How can a binder grip a mostly helical surface where charged and polar side chains lie among hydrophobic ones? Covering a greasy patch is generally favorable, but burying a polar group costs it its water unless a new partner is supplied. The target that poses this problem is the phage tail assembly chaperone protein (E, or 41 or 14) from Roseobacteraceae.

Target sequence: MSENPKWLVEGDDGSITIKFDDLKSAPEIDGTKVKVLTMREPTAQDQVTADKSAGHAGDKEISLFANLTEQSPEAIGALKIRAYSRLQAAYELFTS

Starting nanobody: EVQLVESGGGLVQAGGSLRLSCVASGIDLNRFWLAWYRQPPGNERDWVATITILFTSYADSVKGRFTVSRDNAKNTLYLQMNSLEPEDTATYYCWDFWGDIWGQGTLVTVSS

Predicted structure:
Amino acid sequence: MSENPKWLVEGDDGSITIKFDDLKSAPEIDGTKVKVLTMREPTAQDQVTADKSAGHAGDKEISLFANLTEQSPEAIGALKIRAYSRLQAAYELFTS
Amino acid sequence: EVQLVESGGGLVQAGGSLRLSCVASGIDLNRFWLAWYRQPPGNERDWVATITILFTSYADSVKGRFTVSRDNAKNTLYLQMNSLEPEDTATYYCWDFWGDIWGQGTLVTVSS
Repeated sequence: MSENPKWLVEGDDGSITIKFDDLKSAPEIDGTKVKVLTMREPTAQDQVTADKSAGHAGDKEISLFANLTEQSPEAIGALKIRAYSRLQAAYELFTS
Repeated sequence: EVQLVESGGGLVQAGGSLRLSCVASGIDLNRFWLAWYRQPPGNERDWVATITILFTSYADSVKGRFTVSRDNAKNTLYLQMNSLEPEDTATYYCWDFWGDIWGQGTLVTVSS
């Protein structure tokens, strides 16, 4: 069992807050730099809804993360890899 | 150094099965978007299957016959190929989307 990275913070409501302020290339959403995103805990229906969406497995994952963070799929898809991988790490906490 | 090495190719009769493996070194595959592509003789590479941490997707030509999976403990990506047809003959490559890294390929030949 390892401790969470400093950039992942569990909330009292079961959500996970993802911080980006330590990245040199901070993510931008709608032209605005974003310091944090909050991912709500996924339900089984969230998985089913994303799996039914069109596209490759990558498109489905982007759609799921977009729903969970209340962002557009386009905004999530535009994240650079260092920022995107933090969303993946947050999701893994829900399944660990 | 990041490397992907495919294995498991060979000659098989139509209707047969093969399982391809792609072993990674230098990276941890558990969160990466990974894909199988194939290149039929004299043709371009075609997408076969993609796997992310949560989802899989397949080209229409292989749906229901091929299954992509991974074993994170072995740092290995698999492609289970069932009900093989002569048109599945190709060199199969694994691909790491994030690093844009390809394996060397493994040849699959399906005889009629």

All structures here are computed rather than measured, as is every verdict on whether a mutation strengthens, weakens or maintains binding. Numbering is sequential along each chain, with no antibody scheme. Mutations are always in the binder, and each design is compared with the parent sequence, the best so far.

What happens when T52Y and S57P in CDR2 are combined with W98H in CDR3?

Prediction: The modelled interface deteriorates sharply, and no reliable pose emerges. In the parent sequence, T52 hydrogen-bonds to target E61, S57 bonds to the backbone of target A57, and W98 rests on target I81 and Y84. Disturbing any of these could be responsible.

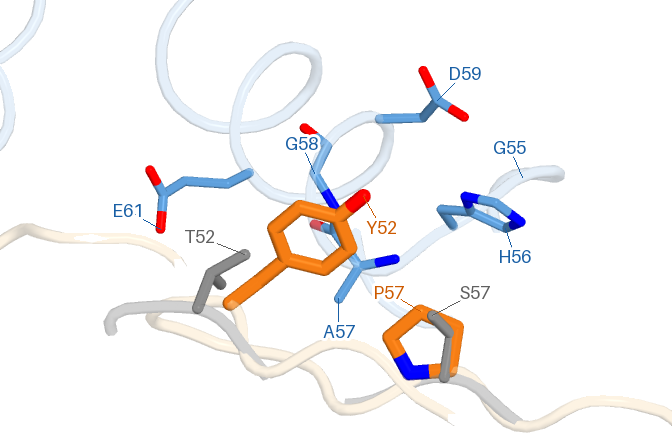
T52Y and S57P overlaid on the parent pose near target A57 and E61, with old side chains gray, new ones orange and target residues blue. In every panel, a dashed line is a polar contact in that particular model; a bond that most other predictions lack is treated as absent in the text.

How does R31S, which shortens a CDR1 side chain, fare?

Prediction: The modelled interface deteriorates. Serine keeps the backbone hydrogen bond to target Q88 but loses arginine's packing along Q88, A89 and E92, probably for lack of reach.

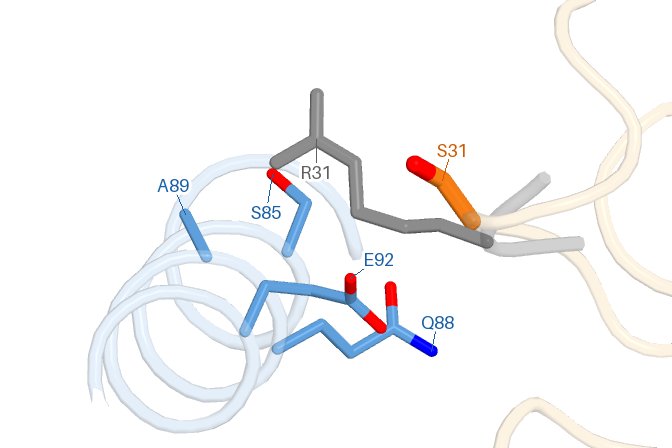
R31S beside target Q88, A89 and E92.

What does F55L do in CDR2?

Prediction: It causes a large deterioration, leaving the modelled pose uncertain. F55 nestles among target A50, D51, A57, K60, E61 and L64. Leucine is also hydrophobic, but may not fill that space as a flat ring does.

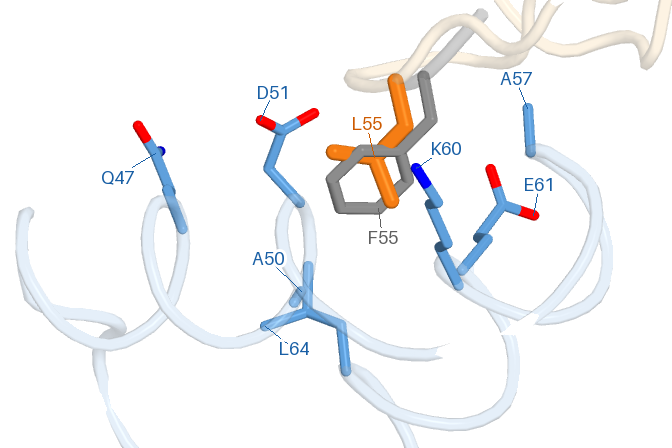
F55L among target A50, D51, K60 and L64.

What if position 31 becomes aromatic, through R31Y?

Prediction: The modelled interface deteriorates. Tyrosine retains the backbone bond and packs against target Q88 and E92, but misses A89. Binder L54 also loses contact with target F65.

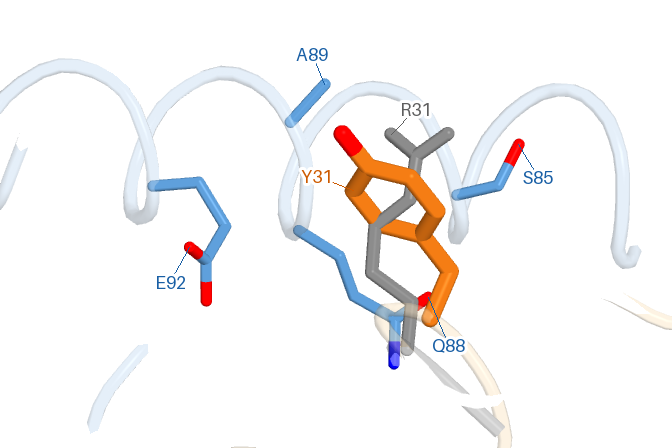
R31Y near target Q88, A89 and E92.

How does R31K, with the same positive charge, compare?

Prediction: Here too the modelled interface deteriorates. Only the backbone bond to target Q88 survives, suggesting that arginine's length and flat guanidinium group matter beyond charge.

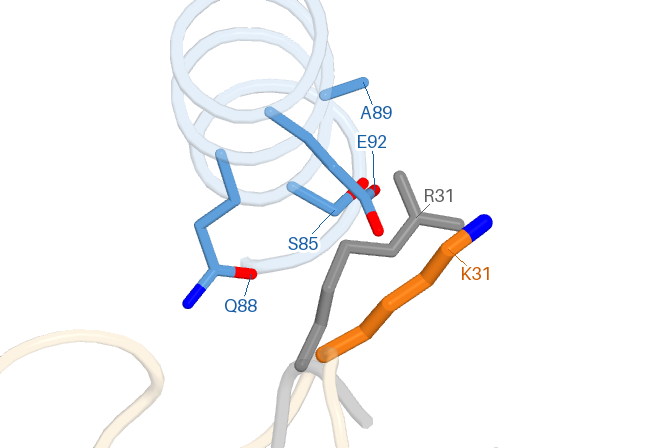
R31K facing target Q88, A89 and E92.

What follows from I53T, which places a hydroxyl in CDR2?

Prediction: The modelled interface gets worse. The backbone bond to target E61 stays, and binder W33 gains packing there, but a hydrogen bond replaces isoleucine's packing on target Q88. That bond may not repay the lost nonpolar contact.

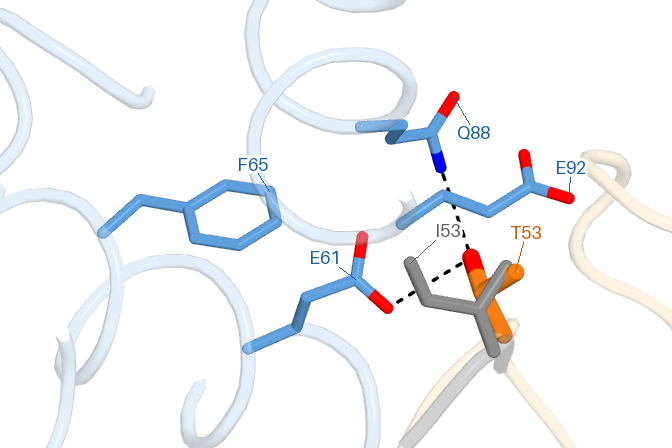
I53T with target E61 and Q88.

What is the effect of a branched side chain at position 55, as in F55V?

Prediction: The modelled interface deteriorates greatly, and the binder cannot be placed reliably. Valine is probably too short to span the ring's contacts from target A50 to L64.

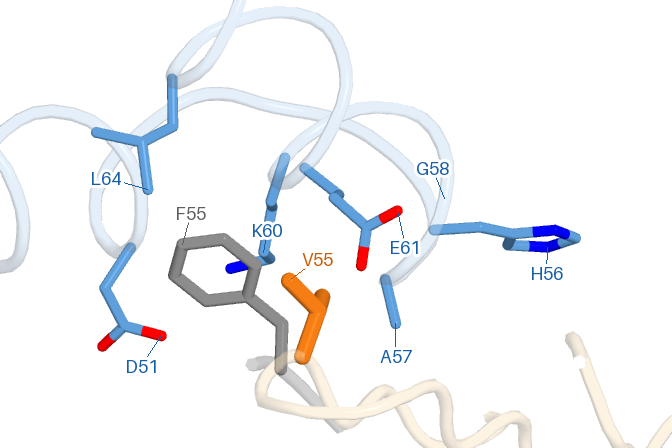
F55V overlaid on the parent pose near target D51, K60 and L64.

Next door in CDR2, how does L54F behave?

Prediction: The modelled interface deteriorates. Both side chains lie against target F65 and Y91, so the contacts do not explain the difference.

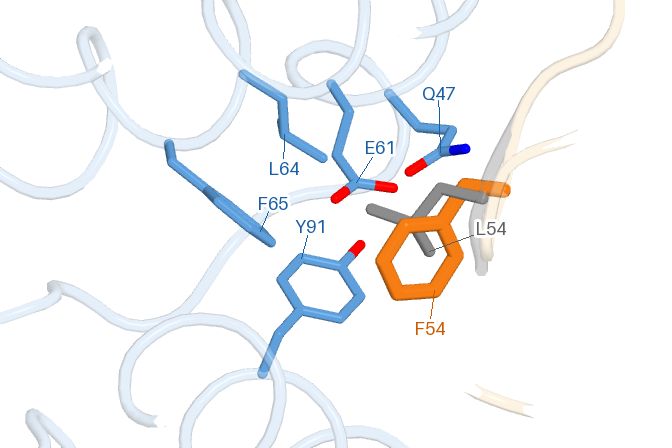
L54F beside target F65 and Y91.

What comes of making T50D, T52Y and T56P together in CDR2?

Prediction: A severe deterioration follows, with no dependable model of the complex. In the parent sequence, T50 and T52 touch target A57, T52 bonds to target E61, and T56 only grazes the surface. Added charge, bulk or backbone rigidity could each be at fault.

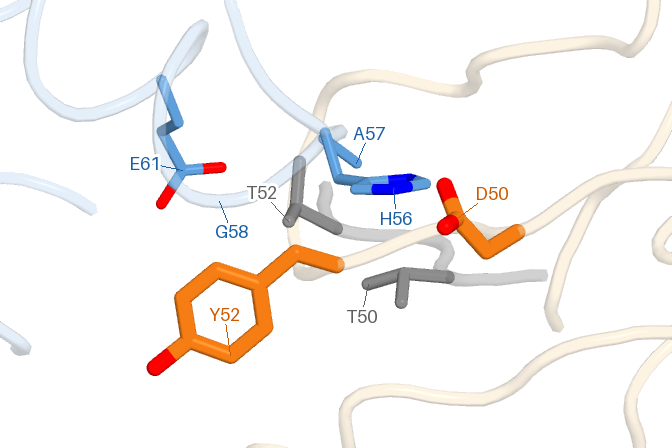
T52Y and T50D near target H56, A57 and E61.

How does the longer, flexible methionine of F55M perform?

Prediction: The modelled interface deteriorates steeply, without a trustworthy pose. Since leucine, valine and methionine all fall short, the hollow around target A57 and L64 seems to favor a ring.

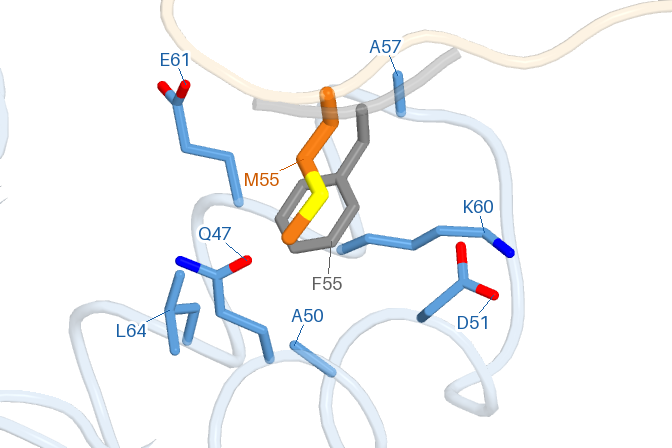
F55M among target A50, A57, K60 and L64.

Suppose CDR2 takes I53Q, L54P and S57R at once?

Prediction: The modelled interface is far worse, and its geometry is unresolved. The original residues pack against target Q88, against F65 and Y91, and against H56 and A57, respectively. Lost hydrophobic contact, a distorted loop and crowding are all plausible causes.

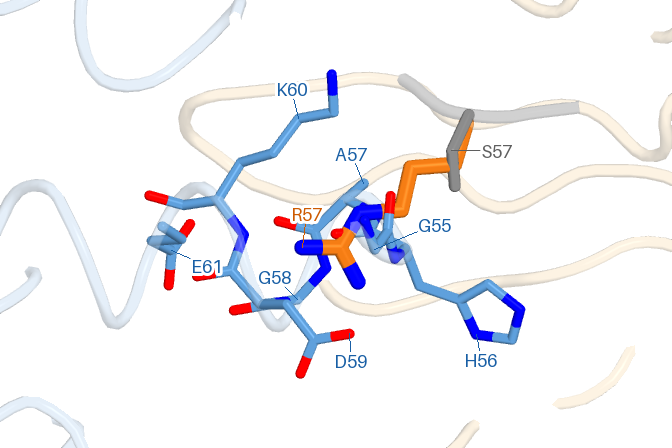
S57R overlaid on the parent pose near target H56 and A57.

What about one mutation in each CDR: N30S, I53F and W98F?

Prediction: The modelled interface improves greatly, and all three enter the parent sequence. F53 keeps the backbone bond to target E61 and extends its packing from Q88 to Y91 and E92. F98 still covers target I81 and Y84, while S30 gives up a faint touch on target E92. Binder L54 gains backbone bonds to target Q47 and E61, and binder W33 adds packing on E61. The broader reach of F53 is an attractive explanation, but no design isolates it.

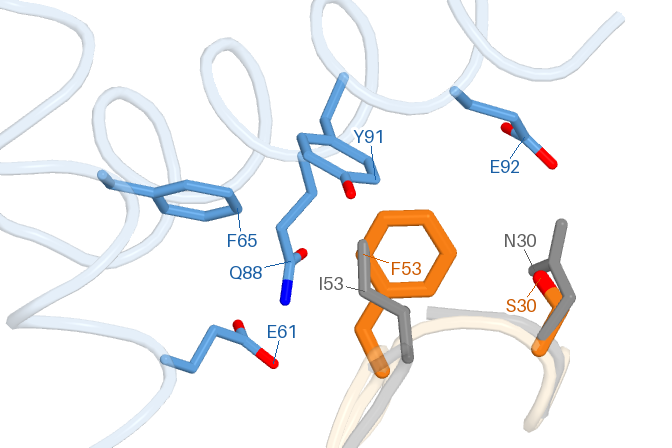
I53F and N30S with target Q88, Y91 and E92.

What does F32S, which removes a ring from CDR1, bring?

Prediction: The modelled interface improves, so S32 is carried forward. Neither residue contacts the target steadily. Binder F98 gains packing on target Q88, while binder T50 loses a hydrogen bond and packing with target H56. The benefit is presumably indirect, perhaps through loop shape.

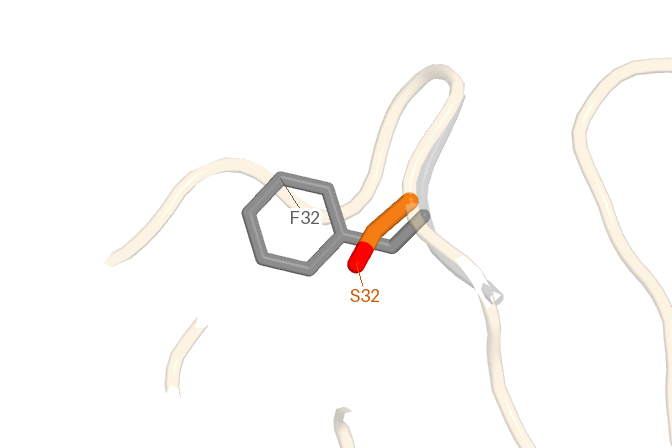
F32S, with no target residue close enough to be drawn.

What happens when F53R puts a positive charge near target E92?

Prediction: The modelled interface deteriorates. Arginine forms a salt bridge with E92, but the ring's packing disappears, as do the backbone bonds from binder positions 53 and 54 to target E61. One ion pair apparently cannot compensate.

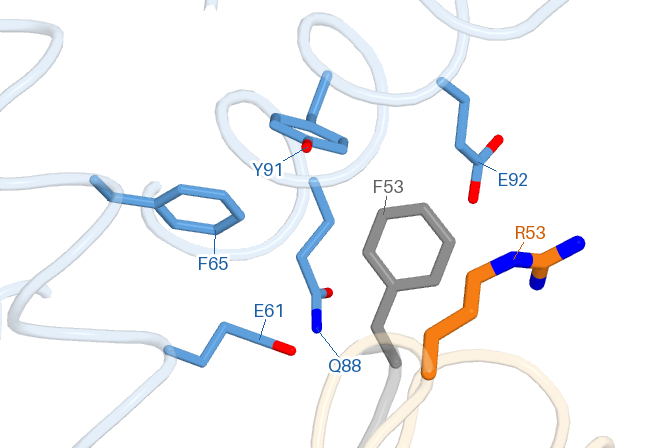
F53R near target E61, Y91 and E92.

How do F53I and L54F fare alongside F97Y in CDR3?

Prediction: Together they make the modelled interface much worse. I53 retains only packing on target Q88. F54 touches more residues, but its backbone bond shifts from target E61 to Q47, and Y97 loses a slight contact with target I81. This fits a preference for the ring at 53, though the effects cannot be separated.

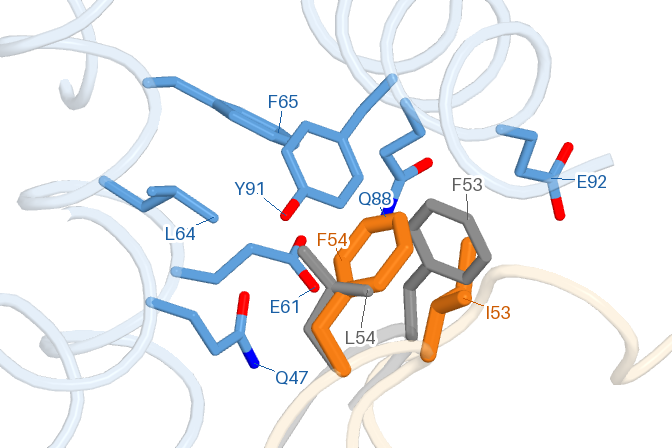
L54F and F53I with target E61, F65, Q88 and Y91.

What results from the smaller side chains of T52A, L54S and F98V?

Prediction: The modelled interface deteriorates drastically, yielding no credible pose. Alanine cannot make threonine's side-chain bond to target E61, and the other mutations probably uncover target F65, Y91, I81 and Y84.

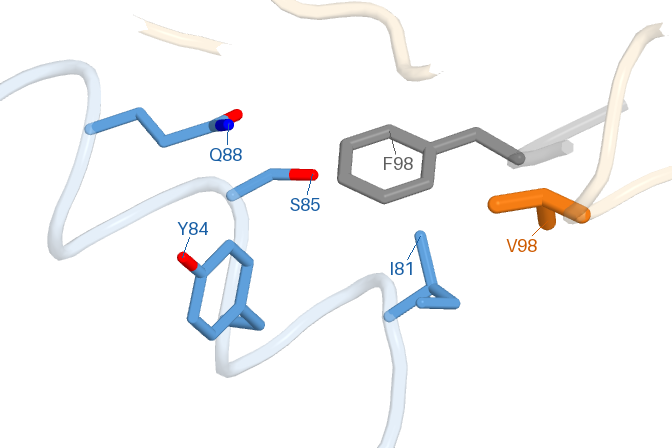
F98V overlaid on the parent pose near target I81, Y84 and Q88.

Where does combining R31A, F53H and F98Y lead?

Prediction: The deterioration of the modelled interface is large. A31 merely brushes target Q88, losing arginine's packing, backbone bond and salt bridge to target E92. H53 makes only faint contacts, and binder L54 loses its bond to target E61. Y98 gains a hydrogen bond to target Q88 but leaves Y84. These losses probably add up.

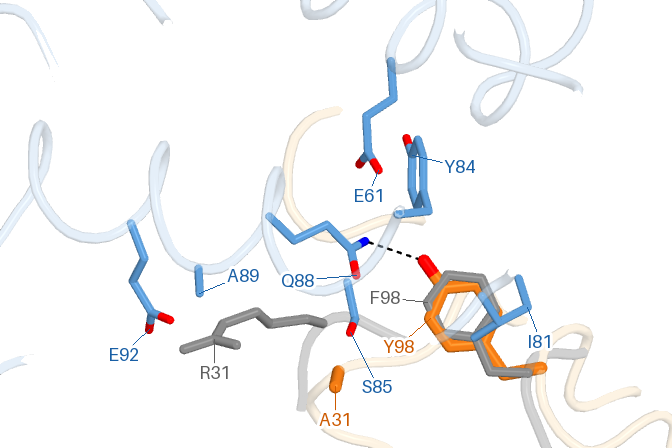
F98Y and R31A with target Y84, Q88 and E92.

The best design overall carries N30S, F32S, I53F and W98F. Its interface is modelled with confidence and is predicted to be far better than the starting one.

Final sequence: EVQLVESGGGLVQAGGSLRLSCVASGIDLSRSWLAWYRQPPGNERDWVATITFLFTSYADSVKGRFTVSRDNAKNTLYLQMNSLEPEDTATYYCWDFFGDIWGQGTLVTVSS

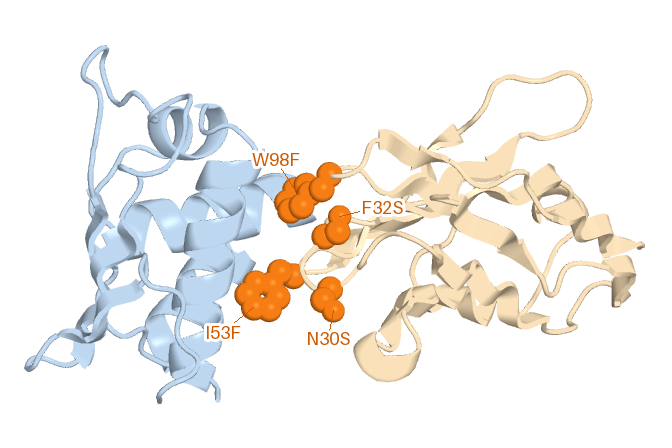
The final complex, with the target pale blue, the binder pale orange and the side chains that differ from the start as orange spheres.

For this target, the predictions favor a hydrophobic stretch in CDR2: phenylalanine at 53 against target Q88, Y91 and E92, leucine at 54 against F65 and Y91, and phenylalanine at 55 in the hollow around A57 and L64. They also favor supplying target E61 with hydrogen bonds, from binder W33, T52 and the backbone of 53 and 54. Around this core, the preferred design has arginine at 31 reaching target E92, phenylalanine at 98 covering target I81 and Y84, and binder W47, T50 and S57 meeting target H56 and A57. Off the interface, serine is favored over phenylalanine at 32.

The predictions disfavor aliphatic replacements at 55, a ring at 54, and serine, tyrosine or lysine at 31. They also weigh against trading packing at 53 for a single hydrogen bond or salt bridge, and against the combinations that bring proline into CDR2.